UPF0235 protein KBB85_02635 and a nanobody, one substitution at a time

Target, UPF0235 protein KBB85_02635: MYHLSVVVVPNASKTEIVGWQEGALKIRLAAPPVDGKANEELCHFLAKTLGIAPSLVEIEKGMAGKKKRVSLPMSEEDVKNGLGV

Starting nanobody, numbered straight along the chain: QVQLQESGGGLVQTGGSLRLSCKASGRTLDIFFMAWSRQAPGKQREFVASIKSSSGKTYYSGSVKGRFTVSRDNAKETVYLQMNDLKPEDSAVYYCAARRKLSGLISGGPPYYWGRGTQVTVSS

Co-folded model of the target and the binder:
């Protein structure tokens, strides 16, 4: 199980990885800034990008603001290779 | 730039087995993973299984875990899906997919390549 720290920027025109910011991966999301919709878009994007079922992407509940912690049933190596980081 | 060709689909009885193959050609050195998805009539395409090129690790959807096995023959750039204990709900068009490694660009990720699909029909 690998844990990925993510900073999301909602209301983007397309979902994309921006880069690293102080140990967290910055991701623009093509979704409104409502947590349910932003979380769904993040989950779908990561699952598609990494080639796993969306149900295997778990976003830690209760995290405030735009900072998210994502649990992935993949090695750190596979996650970083898949995300280009 | 990557071409995918599936084969091995067909009609099989409940409890039977099939082995699907997907041959990749073109620029295959840059592939991050190859995967199987499926789509039944009236349903959305769903992830079935994947194999990562670098680590060789495999991942499965919950509905097929323990019954399906994805594997790879690196010498022929072919990925297989061994499907055992088939059920009527496994009936679908099965698609091979591949995603290339990122090259420093992250907008939507690099292209996701799809094969034409192969029909699997499981009779009761």
């Amino acid at each position: 199980m690998y844990h990925l720290s993510v900073v999301v920027v909602p209301n983007a025109s397309k979902t994309e990885i921006v880069g690293w910011q102080e140990g967290a991966l910055k991701i623009r999301l093509a979704a409104p800034p409502v947590d349910g919709k932003a979380n769904e878009e993040l989950c779908h994007f990561l699952a598609k990008t990494l080639g796993i079922a969306p149900s295997l992407v778990e976003i830690e509940k209760g995290m405030a603001g735009k900072k998210k912690r994502v649990s992935l049933p993949m090695s750190e190596e596979d996650v970083k290779n898949g995300l280009g980081v | 730039q990557v071409q995918l060709q599936e084969s091995g689909g067909g009609l099989v009885q409940t409890g039977g087995s099939l082995r699907l193959s997907c041959k990749a050609s073109g620029r295959t050195l840059d592939i991050f993973f190859m995967a199987w998805s499926r789509q039944a009539p009236g349903k959305q395409r769903e992830f079935v299984a994947s194999i990562k090129s670098s680590s060789g690790k495999t991942y499965y959807s919950g509905s097929v875990k323990g019954r399906f096995t994805v594997s790879r023959d690196n010498a022929k750039e072919t990925v297989y899906l061994q499907m055992n204990d088939l059920k009527p709900e496994d009936s679908a068009v099965y698609y091979c997919a591949a995603r290339r490694k990122l090259s420093g660009l992250i907008s939507g990720g690099p292209p996701y390549y799809w094969g034409r699909g192969t029909q699997v029909t499981v009779s009761s």

Everything here, structures and binding outcomes alike, is computed; nothing has been measured.

1. This mutant carries two substitutions, F32->V in CDR1 and S55->F in CDR2. The interface with the target after both is predicted to be far less stable, so the starting nanobody remains the working design. F32 packs on the target's L50, N81 and G82, while S55 hydrogen-bonds to the target's D78. The model gives no trustworthy placement for the mutant, so its new contacts can't be read. Valine is smaller than phenylalanine and not aromatic, and phenylalanine can't replace serine's hydrogen bond; either loss may matter, but the pair can't be separated.

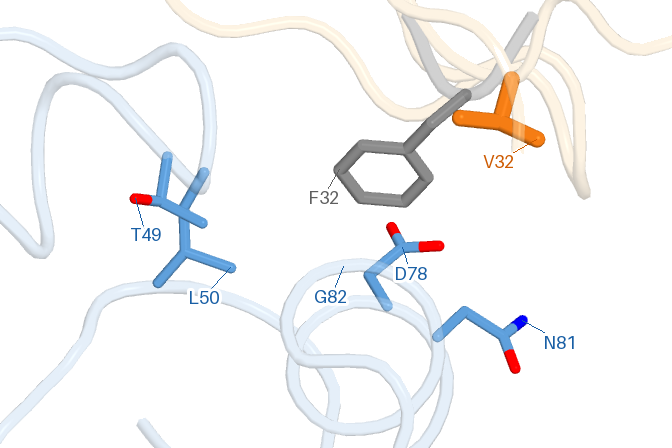
F32->V laid onto the earlier design's pose, with the old side chain gray, the new one orange and the target's T49, L50, D78, N81 and G82 blue. Dashes in these pictures mark polar contacts in a single prediction; the text counts only contacts that most of the models share.

2. Next is L105->P, in CDR3. The L105->P variant is predicted to bind the target better, and P105 is carried forward. L105 has no lasting contact with the target, and P105 adds only a light touch on the target's L83 and G84. Nearby, the binder's I106 now packs on L83, while F32 gives up its packing on L50. That is a small gain set against a small loss, so the contacts don't really explain the improvement.

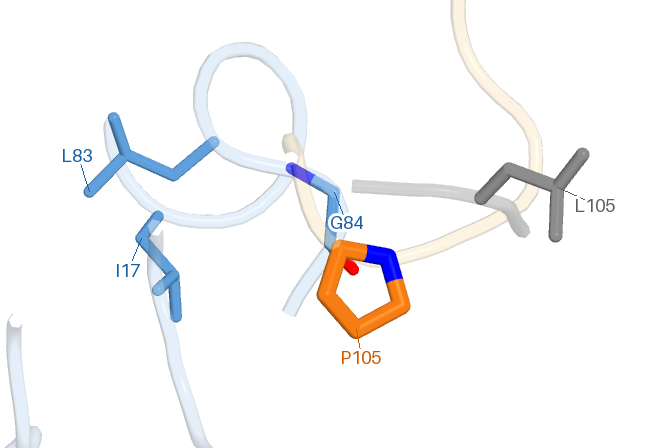
L105->P, with the old binder laid onto the new pose and the target's I17, L83 and G84 shown.

3. This mutant pairs S55->N in CDR2 with G109->P in CDR3. Carrying both, the binder is predicted to be improved in binding over the working design, so N55 and P109 both stay. In the working design S55 no longer holds a steady contact; N55 hydrogen-bonds to the target's D78. Asparagine's side chain is larger than serine's and still polar, which probably helps it keep that acidic partner. Position 109 touches nothing on the target before or after. The N55 bond is the visible change, but the two substitutions came together, so the credit can't be assigned.

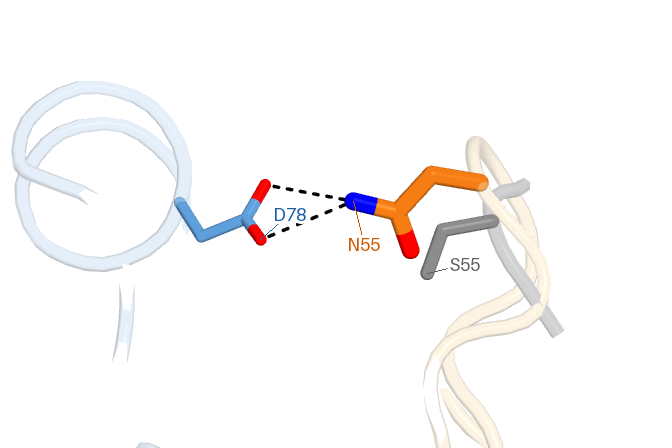
S55->N, with the target's D78 shown.

4. Here F33->G in CDR1 comes with G108->R in CDR3. The interface with the target after these two changes is expected to be much less stable, and neither is kept. F33 packs on the target's L50 and G51, and G108 forms a backbone-to-backbone hydrogen bond with the target's T15. The mutant has no reliable modelled pose. Glycine removes the whole aromatic side chain at 33, while arginine puts a large charged one where there was none at 108. Either could be the cause, and this mutant can't say which.

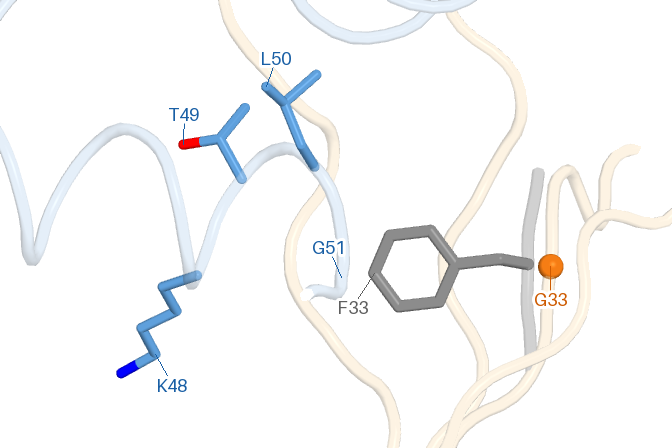
F33->G laid onto the earlier design's pose, with the target's K48, T49, L50 and G51 shown.

5. Now a single substitution in CDR2, Y59->R. The Y59->R variant is predicted to bind the target far worse, and Y59 stays. Y59 packs on the target's I52, P73 and M74, three nonpolar residues. No dependable pose comes out for the mutant, so the reason has to be inferred: a charged arginine is probably a poor replacement for an aromatic ring on a greasy surface.

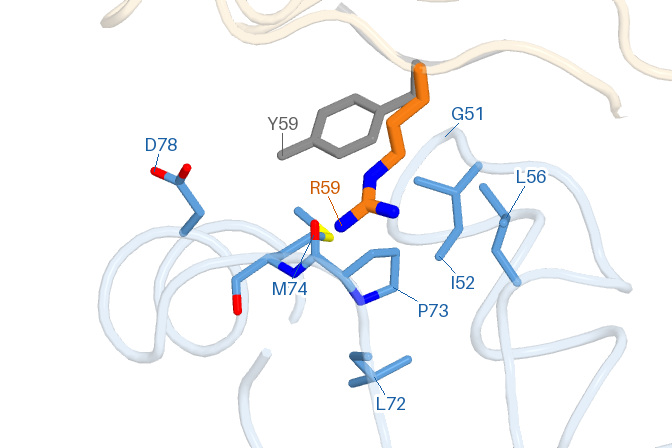
Y59->R laid onto the earlier design's pose, with the target's G51, I52, L56, L72, P73, M74 and D78 shown.

6. K52->I is also in CDR2. Carrying it, the binder is predicted to be better than the working design, and I52 is carried forward. K52 uses its side chain to hydrogen-bond to the backbone of the target's L50 and G51. I52 gives those bonds up and packs against the target's D78 instead. On paper that looks like a poor trade, since a nonpolar side chain now sits by an acidic one. The listed contacts don't account for the gain.

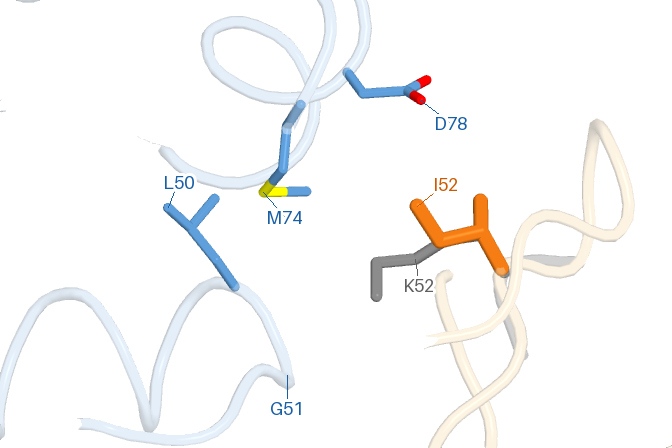
K52->I, with the target's L50, G51, M74 and D78 shown.

7. P105->S revisits a position already changed once. The interface with the target after this substitution is predicted to be less stable, so P105 stays. In the working design P105 packs on the target's I17; S105 makes no lasting contact. Two neighbours slip as well: the binder's I106 loses its packing on F45, and P110 loses its packing on K48. Serine is smaller and more polar than proline, so it is probably less at home against isoleucine.

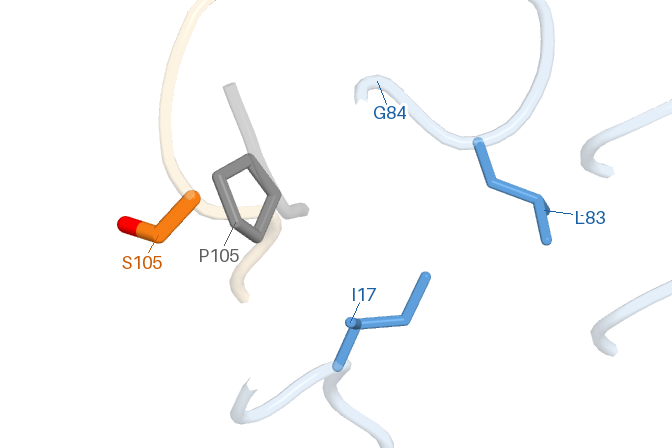
P105->S, with the target's I17, L83 and G84 shown.

8. F33->Y is about as conservative as a substitution gets. Even so, the F33->Y variant is predicted to bind the target far worse, and F33 is retained. F33 packs on the target's L50 and G51, and the mutant yields no pose worth reading. Tyrosine keeps the aromatic ring but adds a polar hydroxyl, and this spot may have no room or no partner for it.

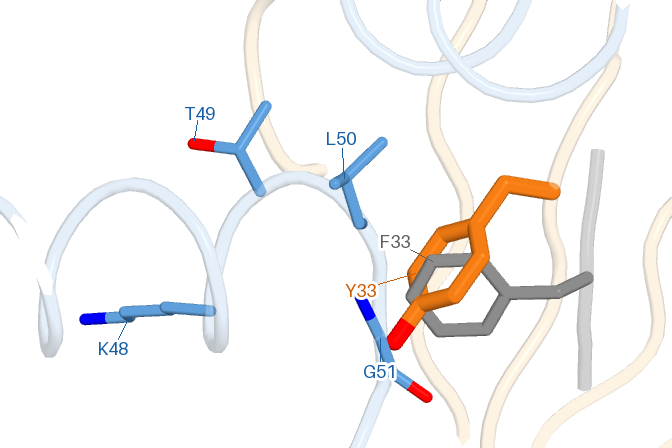
F33->Y, with the target's K48, T49, L50 and G51 shown.

9. This mutant combines Y59->R with I106->M in CDR3. Carrying both, the binder is predicted to be badly impaired relative to the working design, and both are dropped. Y59 packs on the target's I52, P73 and M74 and also hydrogen-bonds to the backbone of P73. I106 shares a backbone-to-backbone hydrogen bond with the target's I17 and packs on F45 and T49. The mutant's pose is again unreliable. Y59->R was already predicted to be very harmful alone in an earlier working design, so this result says little about methionine at 106.

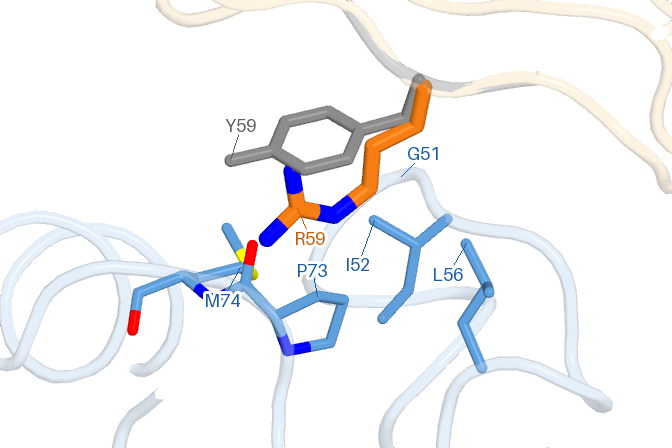
Y59->R laid onto the earlier design's pose, with the target's G51, I52, L56, P73 and M74 shown.

10. S107->D puts a negative charge into CDR3. The interface with the target after S107->D is predicted to be less stable, so S107 stays. S107 hydrogen-bonds to the target's K14 and E16. D107 forms a salt bridge with K14 but also sits close to E16, which carries the same charge. That repulsion probably offsets the new attraction. Elsewhere P109 gains packing on F45, while I52 loses D78, P105 loses I17 and P110 loses K48.

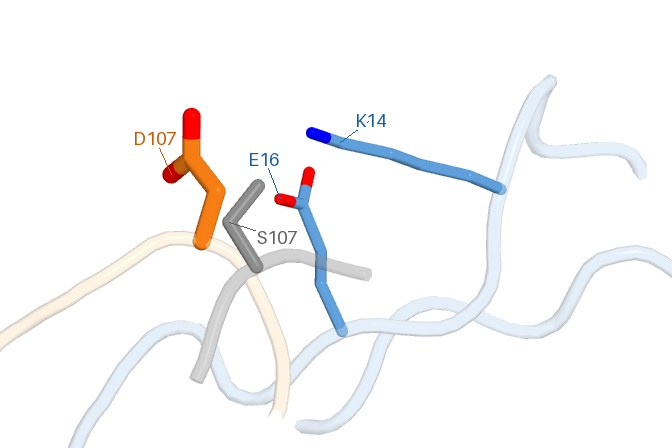
S107->D, with the target's K14 and E16 shown.

11. I106->S tests the middle of the CDR3 contact. The I106->S variant is predicted to bind the target worse, and I106 remains. The isoleucine's packing on the target's F45 and T49 disappears, as does its backbone hydrogen bond with I17, leaving only a faint touch on I17. R99 picks up packing on T49, but Y59 loses its bond to the backbone of P73, P105 its packing on I17, and S107 its bond to K14. A small polar serine probably can't fill in for isoleucine's nonpolar bulk.

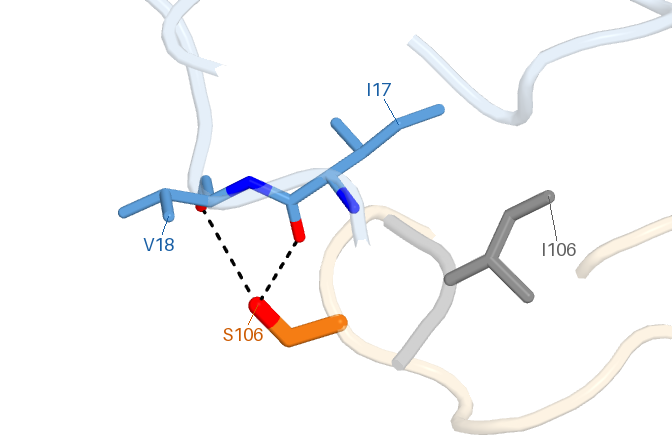
I106->S, with the old binder laid onto the new pose and the target's I17 and V18 shown.

12. G108->Q adds a side chain where there was none. Carrying it, the binder is predicted to be impaired relative to the working design, and G108 is kept. The backbone-to-backbone hydrogen bond between G108 and the target's T15 is lost, and Q108 only grazes K14, T15 and E16. P105 also loses I17, I106 loses F45, and S107 loses its bond to K14. The likely reason is size: glutamine's bulk may keep this stretch from sitting as close.

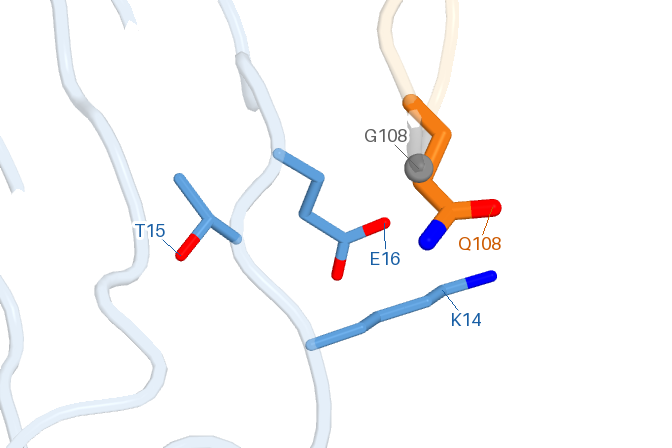
G108->Q, with the target's K14, T15 and E16 shown.

13. Two CDR2 substitutions come together here, I52->P and Y59->V. The interface with the target after them is predicted to be far less stable, and neither is adopted. I52 packs on the target's D78; Y59 packs on I52, P73 and M74 of the target and bonds to the backbone of P73. No credible pose is available for the mutant. Valine is nonpolar but smaller than tyrosine, and it has no hydroxyl to hydrogen-bond with. That may be enough to hurt, though the proline's share is unknown.

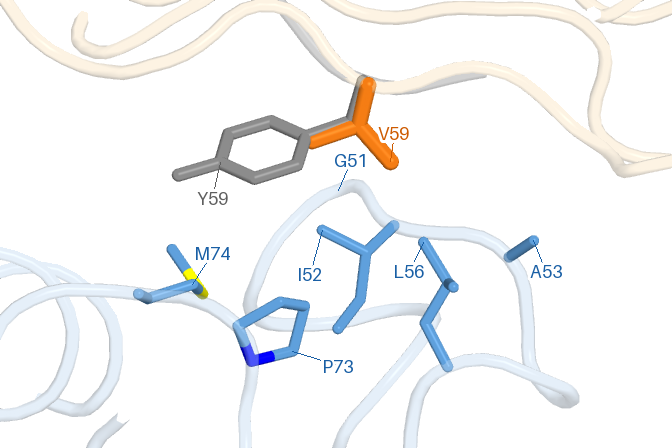
Y59->V laid onto the earlier design's pose, with the target's G51, I52, A53, L56, P73 and M74 shown.

14. S50->G removes one small side chain from CDR2. The S50->G variant is predicted to bind the target much worse, so S50 stays. S50's side chain hydrogen-bonds to the backbone of the target's G51. Glycine has no side chain to make that bond, which is the likeliest explanation, although the mutant's own pose is too uncertain to confirm it.

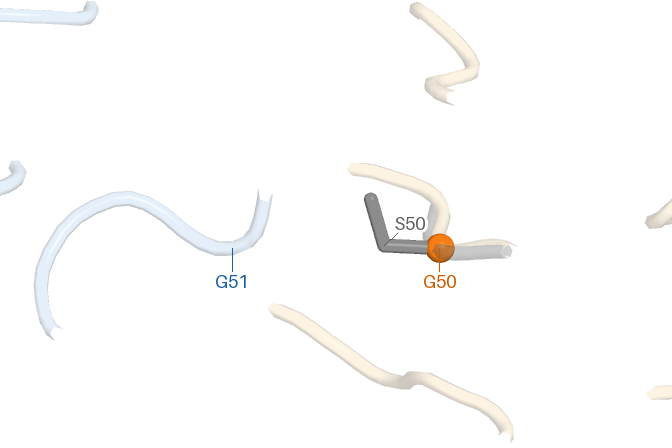
S50->G laid onto the earlier design's pose, with the target's G51 shown.

15. Y59->S leaves a hydroxyl at position 59 but no ring. Carrying it, the binder is predicted to be severely impaired relative to the working design, and Y59 is kept. The tyrosine's packing on the target's I52, P73 and M74 and its bond to the backbone of P73 are both at stake, and the mutant has no firm pose. Serine is probably just too small to cover that nonpolar patch.

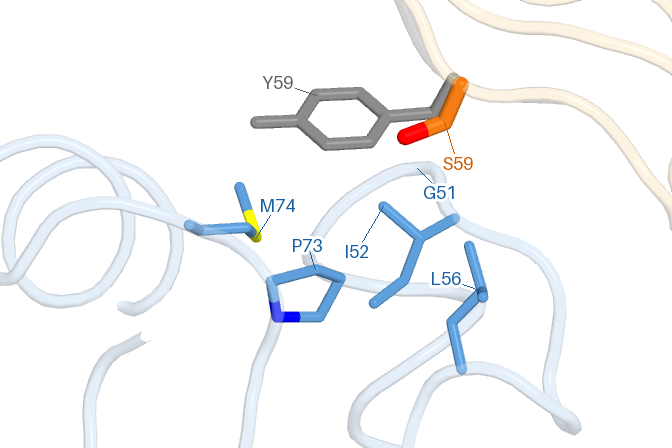
Y59->S laid onto the earlier design's pose, with the target's G51, I52, L56, P73 and M74 shown.

16. I106->N puts a polar amide where I106 sits. The interface with the target after this substitution is predicted to be far less stable, and I106 stays. N106 keeps the backbone hydrogen bond with the target's I17 and gains one to R28, but the packing on F45 and T49 is gone. F32 regains L50, K101 packs on N81, and R99 swaps its bonds to the backbone of T49 and G82 for one to K48. I52 also loses D78. The new polar contacts probably don't repay the lost nonpolar packing.

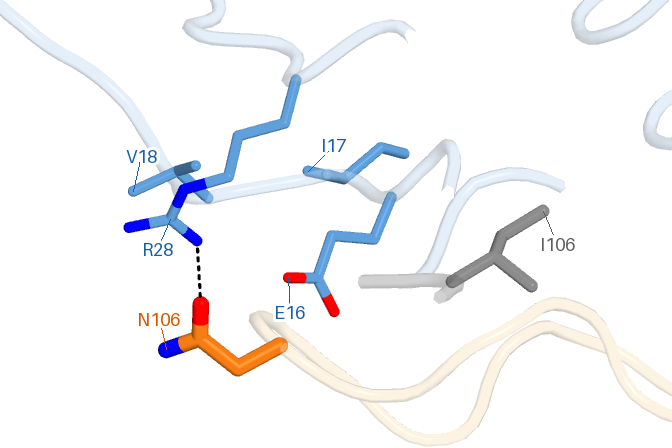
I106->N, with the old binder laid onto the new pose and the target's E16, I17, V18 and R28 shown.

The best design overall is the working design carrying L105->P, S55->N, G109->P and K52->I. It is predicted to bind far better than the starting nanobody, with a confidently modelled interface.

Final nanobody: QVQLQESGGGLVQTGGSLRLSCKASGRTLDIFFMAWSRQAPGKQREFVASIISSNGKTYYSGSVKGRFTVSRDNAKETVYLQMNDLKPEDSAVYYCAARRKLSGPISGPPPYYWGRGTQVTVSS

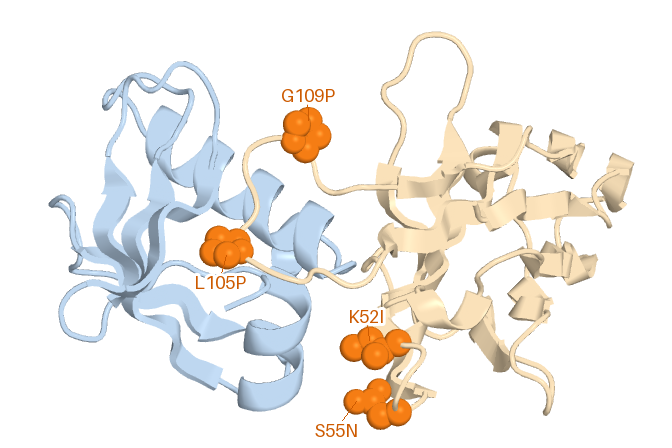
The whole final complex, target pale blue and binder pale orange, with the side chains that differ from the start as orange spheres.

What does this target want from a binder? The predictions favor an aromatic side chain at the binder's 59, over the target's I52, P73 and M74: arginine and serine each fail there alone, and valine fails alongside a second change. They favor phenylalanine itself at 33, against L50 and G51, since even tyrosine is predicted to be much worse. At 50, keep a small side chain that can hydrogen-bond to the backbone of G51.

In CDR3, the predictions favor nonpolar bulk at 106, against F45 and T49, and advise against serine or asparagine; methionine remains unresolved. Proline at 105 is preferred to both leucine and serine. Keep 108 as glycine, beside T15, and keep 107 polar but uncharged, between K14 and E16, where a negative charge costs more than it gains.

Near D78, isoleucine at 52 is favored over lysine for reasons the contacts don't show. Asparagine at 55 makes a sensible hydrogen bond there, but its benefit can't be separated from that of proline at 109. Position 32 is also open, because valine was only tried together with another change.